The target is a DUF433 domain-containing protein from the Microgenomates group: MHTYQIFSVEGNEIPFIPKKLFSEYPDIVSDLNIHSGWPCIKNTRIKATDIFMAQVLKGYGIEKMVLDFKSMSIKVTKKELEEACRFTIEWLHALNEKKTTKTSK

The starting binder is a nanobody: QVQLVESGGGLVQPGGSLRLSCAASGFTFEGALMNWYRQVPGQGLEWVTSIAFFGYTIYADSVKGRFTVSRDNPKSTVSLQMNSLKPEDTGVYYCMAEVFRGTVTYHWGQGTQVTVSS

Backbone model:
């Protein structure tokens, strides 16, 4: 329930991210100069969490997002948008598992 | 059919603030890419900001940090909060919708005047 709130507040500390997620999703990168290191699609300022919020929580279509980004002159592919969603979902699962492990003791 | 009506323009002193609003009708607002443009006297149209249907925003360098675009999909409105206004921001501000219905169509409002002067 609260996980998407931590993604909606820019400037907060970035929650723990398993390093393996960056290996599994090489198009998702962390650069301290871009959104303070929040995971973004490489060569863009598009946070992976923003794409997750749009598609997964609000149900917006990936194809329309591609058209909008093209209209904004932002180069991004459907594959990269899908990976941003999967990266974020796996990140949320990792955070929930850490929370569950801490509270189950 | 498609209508965009801007409001909230006016005369303001440098350093002041204004909030523009654009009321939309005649199309599925949630699916439209919404834009603000401005016409500066003696110059062509200048893109100011865009907000995607999913809420992603992008700004011209000249307004970053001073302007904030937002949208209220249930009310079919887009707003532009303009802070720290400068004389260079003077112009007619237009709301523009990019609507996808098989192809992209572009729809413009009539504009609202913003004048920044002491």
């Amino acid at each position: 329930m609260h996980t998407y709130q931590i993604f909606s507040v820019e400037g907060n500390e970035i929650p723990f991210i398993p390093k393996k997620l960056f290996s599994e999703y090489p198009d998702i990168v962390s650069d301290l100069n871009i959104h303070s290191g929040w995971p973004c699609i490489k060569n863009t300022r598009i946070k992976a969490t923003d794409i997750f919020m749009a598609q997964v929580l609000k149900g917006y279509g990936i194809e329309k997002m591609v058209l909008d980004f093209k209209s904004m002159s932002i180069k991004v592919t459907k594959k990269e948008l899908e990976e941003a969603c999967r990266f974020t979902i796996e990140w949320l699962h990792a955070l929930n598992e850490k929370k569950t492990t801490k509270t189950s003791k | 059919q498609v209508q965009l009506v801007e409001s909230g323009g006016g005369l303001v002193q440098p350093g002041g603030s204004l909030r523009l609003s654009c009321a939309a009708s005649g199309f599925t607002f949630e699916g439209a890419l919404m834009n603000w443009y401005r016409q500066v006297p003696g110059q062509g149209l200048e893109w100011v900001t865009s907000i995607a249907f999913f809420g992603y925003t992008i700004y011209a360098d000249s307004v970053k940090g001073r302007f904030t675009v937002s949208r209220d999909n249930p009310k079919s409105t887009v707003s532009l909060q303009m802070n720290s206004l400068k004389p260079e921001d003077t112009g007619v501000y237009y709301c523009m919708a990019e609507v996808f219905r098989g192809t992209v169509t572009y729809h413009w409002g009539q504009g609202t005047q913003v004048t920044v002067s002491s």

The site is mostly helical, taking in target residues D50, I51, M53, A54, K58, K64, M65, L67, D68, F69, S71 and M72, with R45, I46, K47, Y60 and I74 contributed by loops. Numbering runs sequentially along each chain and follows no antibody scheme. All structures and outcomes here come from prediction, so real binding may differ. Each step modifies the parent sequence, the best design so far. At the outset that is the starting nanobody, which the model cannot place on the target with confidence.

The first step, L33->A in the binder's CDR1, is predicted to impair binding. Alanine removes most of a hydrophobic side chain, but neither version docks reliably, so there is no particular contact to blame.

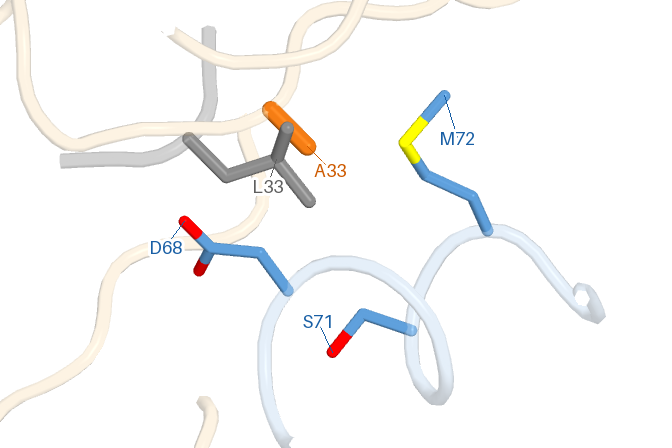
L33->A near target D68, S71 and M72, with the old side chain in gray, the new one in orange and target residues in blue. These views use one predicted model apiece and draw its polar contacts as dashes; the text counts only contacts that most of the models share.

In CDR2, F54->R gives a poorer predicted binder. An aromatic ring becomes a long, positively charged side chain, and the nanobody's position stays uncertain.

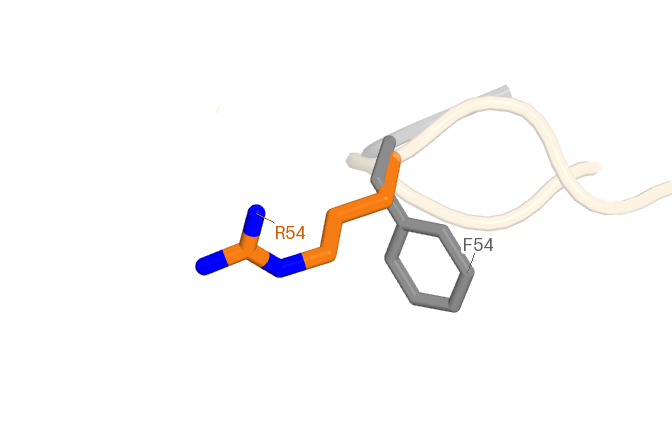
F54->R, with the old binder overlaid on the new pose and no target residue near enough to draw.

At the same position, F54->M is predicted to diminish binding. Methionine keeps the hydrophobic character in a more flexible form, but that does not settle the binding mode in this background.

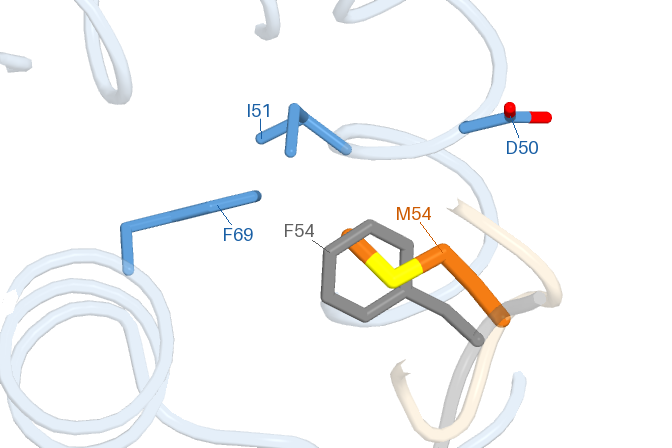
F54->M near target D50, I51 and F69, with the old binder overlaid on the new pose.

With F54->K, the nanobody is a poorer predicted binder. Like arginine, lysine adds positive charge without yielding a credible complex, so contacts cannot explain the result. The parent sequence keeps F54.

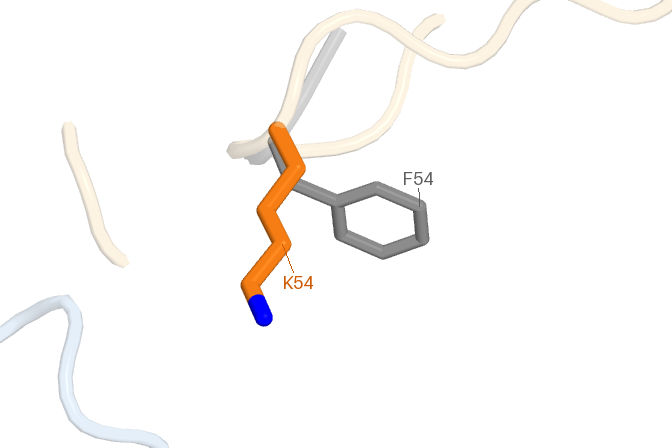
F54->K, with the old binder overlaid on the new pose and no target residue within drawing range.

Swapping the binder's I51->Y, also in CDR2, is predicted to impair binding. This position usually faces into a nanobody's core, where tyrosine might fit badly, though with docking unresolved that is only a guess.

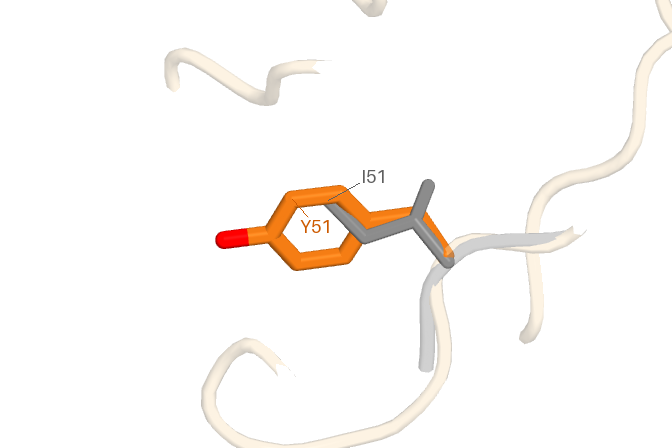
The binder's I51->Y swap, with the old binder overlaid on the new pose and no target residue close enough to show.

Further along CDR2, I58->G is predicted to improve binding, and it enters the parent sequence. There is now a confident complex to read. G58 itself only grazes target M72, while the binder's S50 and L33 rest against that methionine, and its F53 and F54 reach the surface around target A54. Glycine offers almost nothing to bind with, so the likely benefit is the removal of a branched side chain that was in the way, perhaps helped by a freer backbone.

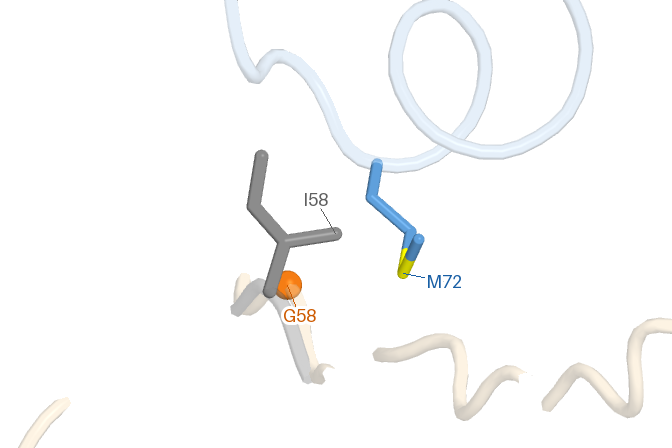
I58->G beside target M72, with the old binder overlaid on the new pose.

The next step combines S50->V and F54->W in CDR2, and is predicted to diminish binding sharply. In the parent sequence, S50 lies against target M72, and F54 against target A54 and F69. The variant has no dependable placement. Both swaps add bulk where the surfaces already meet, so crowding is plausible, but either could be responsible.

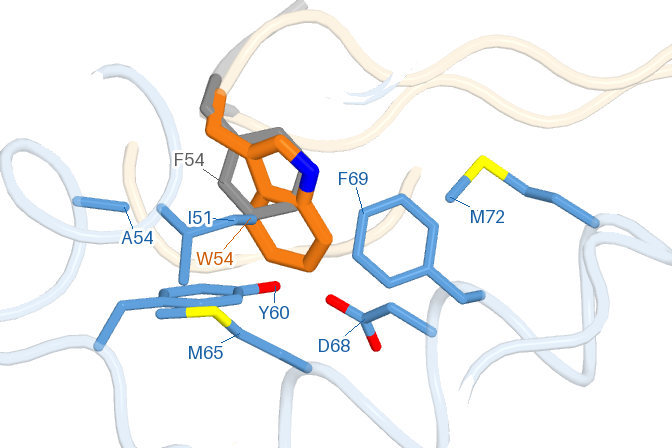
F54->W, with the variant overlaid on the earlier pose among target residues including A54, M65, F69 and M72.

Pairing L33->H in CDR1 with V104->M in CDR3 makes a much poorer predicted binder. L33 had been leaning on target D68 and M72, with V104 just brushing target L67, and the docking now becomes uncertain. A polar ring may be a poor substitute for leucine beside a methionine, although its effect cannot be separated from that of the longer side chain at 104.

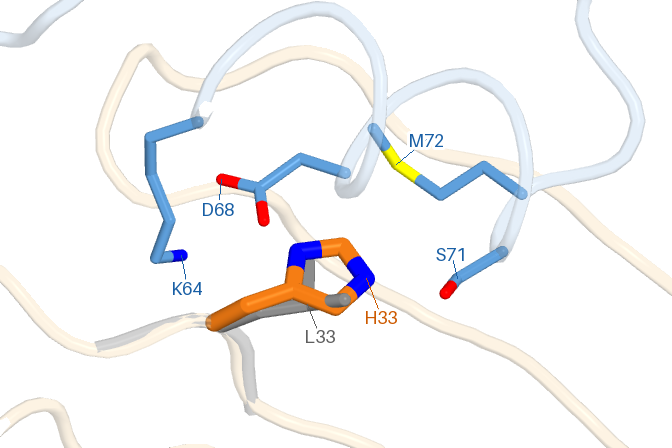
L33->H, with the variant overlaid on the earlier pose near target K64, D68, S71 and M72.

Back in CDR2, F53->H is predicted to impair binding. The phenylalanine sits against target A54, K58 and Y60, and with histidine the model loses confidence in the arrangement. Histidine is still a flat ring, but smaller and more polar, which suggests that this spot needs a nonpolar one.

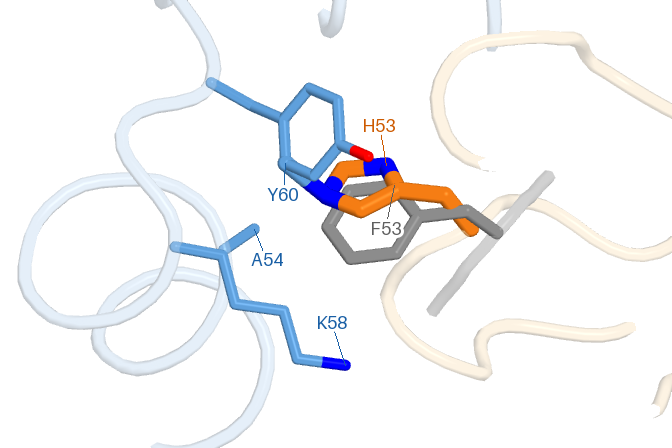
F53->H with target A54, K58 and Y60.

In CDR3, E98->G is predicted to diminish binding severely. E98 lies close to target D68, so removing one of two neighboring negative charges might seem helpful, yet the variant no longer docks convincingly. Glycine also strips away the whole side chain and may loosen the loop, which could outweigh any electrostatic relief.

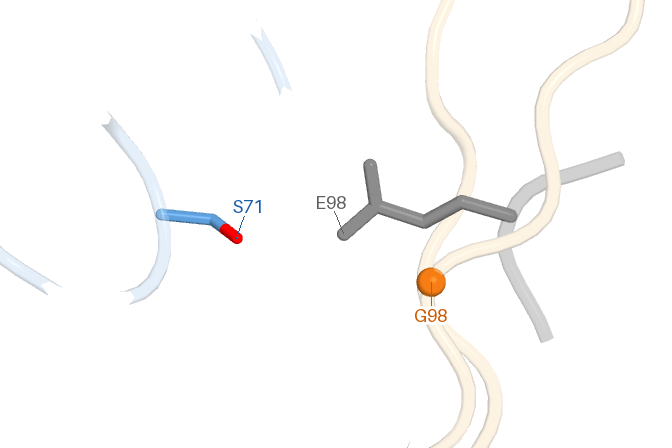
E98->G with target S71.

The CDR1 swap G31->S leaves predicted binding about the same. G31 makes only glancing contact with target Y60 and K64. The serine variant has a backbone hydrogen bond to Y60, while the binder's F53 loses touch with target K58. The small gain and loss may cancel, and the parent sequence retains glycine.

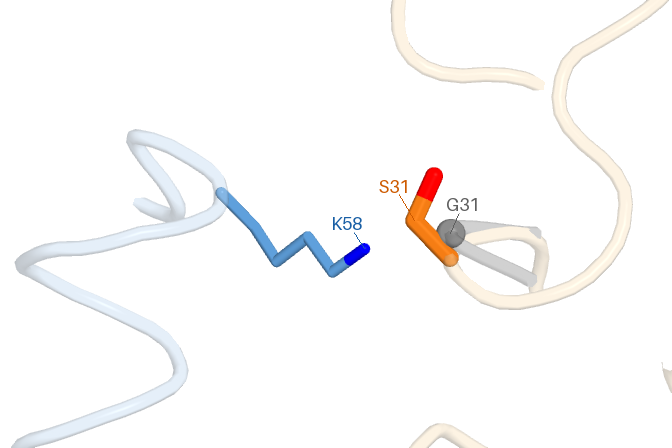
G31->S near target K58, with the old binder overlaid on the new pose.

F100->Y in CDR3 produces a better predicted binder and is carried forward. Either ring lies against target K64, a natural pairing given lysine's long hydrocarbon stem, and the added hydroxyl shows no hydrogen bond of its own. The visible change is over in CDR2, where F53 leaves target K58 and gains target I51, M65 and F69. That more hydrophobic seat may account for the benefit, though the contacts do not reveal how the tyrosine brings it about.

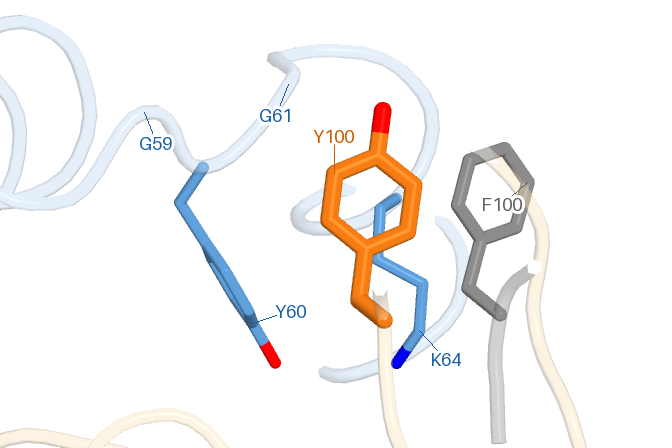
F100->Y with target G59, Y60, G61 and K64.

Together, F54->M in CDR2 and E98->R in CDR3 are predicted to boost binding greatly, and both join the parent sequence. By this stage F54 rests on target D50, M53 and A54, and methionine keeps those same partners. At 98, an acid facing target D68 becomes a base that forms a salt bridge with it. The arginine also lies along target L67 and hydrogen bonds to both the L67 backbone and S71.

Arginine suits this spot because it offers reach, positive charge and several hydrogen bond donors, none of which glycine could supply. The contacts point to R98 as the main contributor, but it is never tested alone, and the earlier F54->M result comes from a background without a settled binding mode.

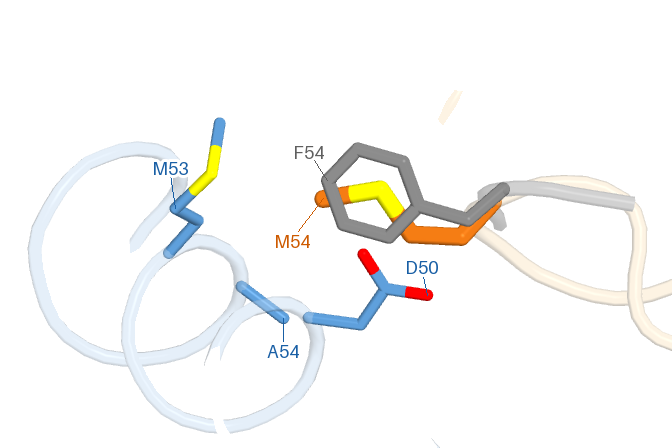
F54->M with target D50, M53 and A54.

Revisiting CDR2 with G58->L gives a far poorer predicted binder. The glycine's light touch on target M72 gives way to a complex that the model cannot place reliably. Leucine and the original isoleucine now tell the same story, suggesting that there is too little room here for a large aliphatic side chain.

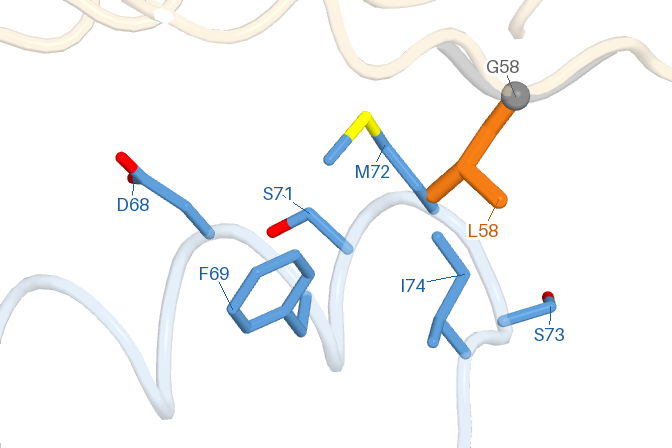
G58->L, with the variant overlaid on the earlier pose near target residues including F69, M72 and I74.

A52->R, in the same loop, is predicted to impair binding heavily. Alanine's methyl group fits against target M72, and with arginine the defined binding mode disappears. Although target D68 is nearby, a long charged side chain probably cannot be accommodated in this close, nonpolar contact.

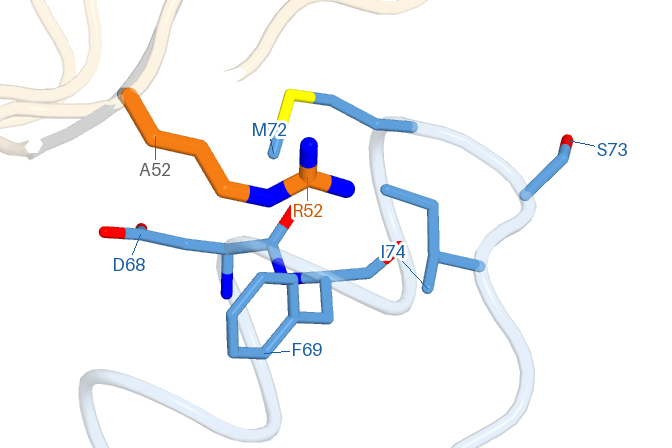
A52->R, with the variant overlaid on the earlier pose near target residues including D68, F69 and M72.

In CDR1, E30->M is predicted to diminish binding. The glutamate forms a salt bridge with target K58, whereas methionine finds no consistent partner. The neighboring G31 also loses its backbone hydrogen bond to target K64. The charge pair therefore seems useful both in itself and for holding CDR1 against the target.

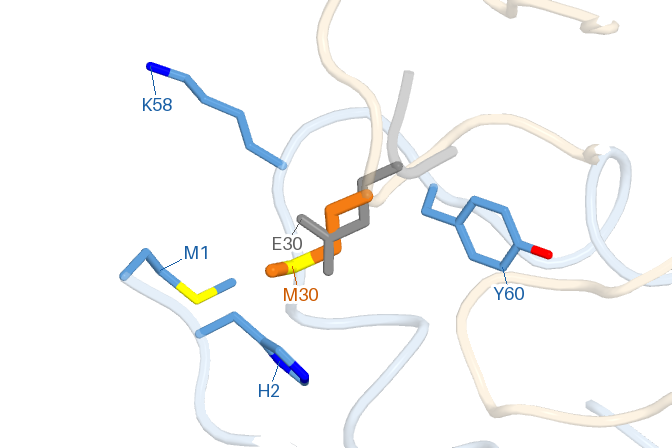
E30->M with target M1, H2, K58 and Y60.

With F53->Y in CDR2, the nanobody is a much poorer predicted binder. Phenylalanine is nested among target I51, A54, Y60, M65 and F69, but tyrosine keeps only Y60 and picks up K58. The binder's E30 gains a backbone hydrogen bond to Y60, and its M54 trades target M53 for F69, apparently without making up the loss. The hydrophobic pocket probably cannot house the hydroxyl, which agrees with the result for histidine.

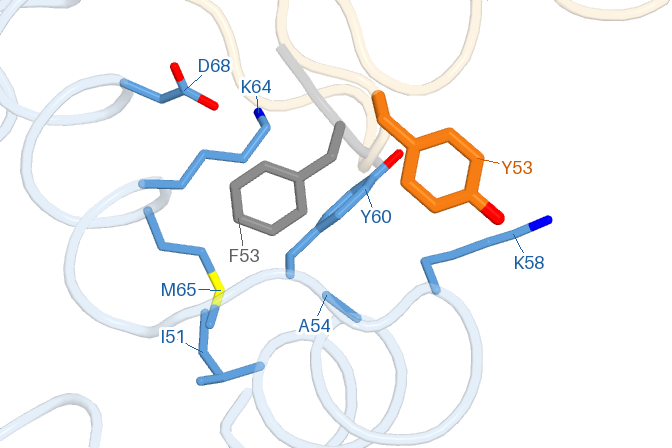
F53->Y among target residues including I51, A54, K58, Y60 and M65.

The best design overall carries F54->M, I58->G, E98->R and F100->Y. It is a far better predicted binder than the starting nanobody, and its interface is modelled with confidence.

Its sequence is: QVQLVESGGGLVQPGGSLRLSCAASGFTFEGALMNWYRQVPGQGLEWVTSIAFMGYTGYADSVKGRFTVSRDNPKSTVSLQMNSLKPEDTGVYYCMARVYRGTVTYHWGQGTQVTVSS

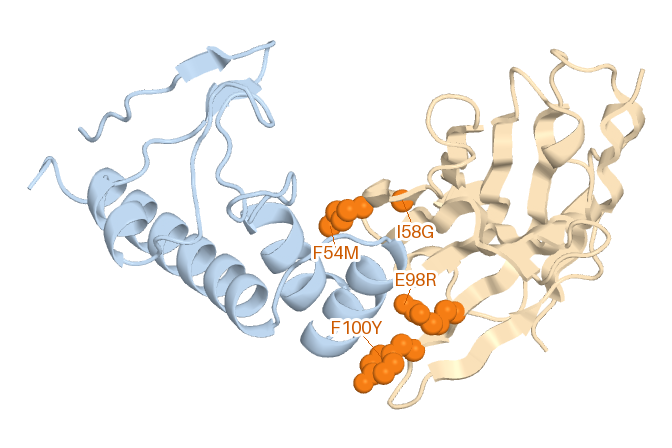
The whole final complex, with the target in pale blue, the binder in pale orange and side chains that differ from the start as orange spheres.

For this target, the predictions favor a hydrophobic center built on CDR2. Binder position 53 does best with phenylalanine, in the pocket lined by target I51, A54, Y60, M65 and F69, and methionine at 54 covers the adjoining D50, M53 and A54. The binder's Y56, never varied, lies against target I46, D50 and F69 and hydrogen bonds to D50 and the K47 backbone. Target M72 is met by the binder's framework W47 together with S50 and A52, and the models prefer small residues here, notably alanine at 52 and glycine at 58.

Around that center, the predictions favor matched charges, with glutamate at binder position 30 for target K58 and arginine at 98 for target D68 and its neighbors L67 and S71. Tyrosine at 100 lies against target K64, leucine at 33 rests on target D68, and position 31 binds through its backbone, having tolerated serine in place of glycine. They disfavor bulk at 52 or 58, polar rings at 53, loss of the acid at 30 and glycine at 98.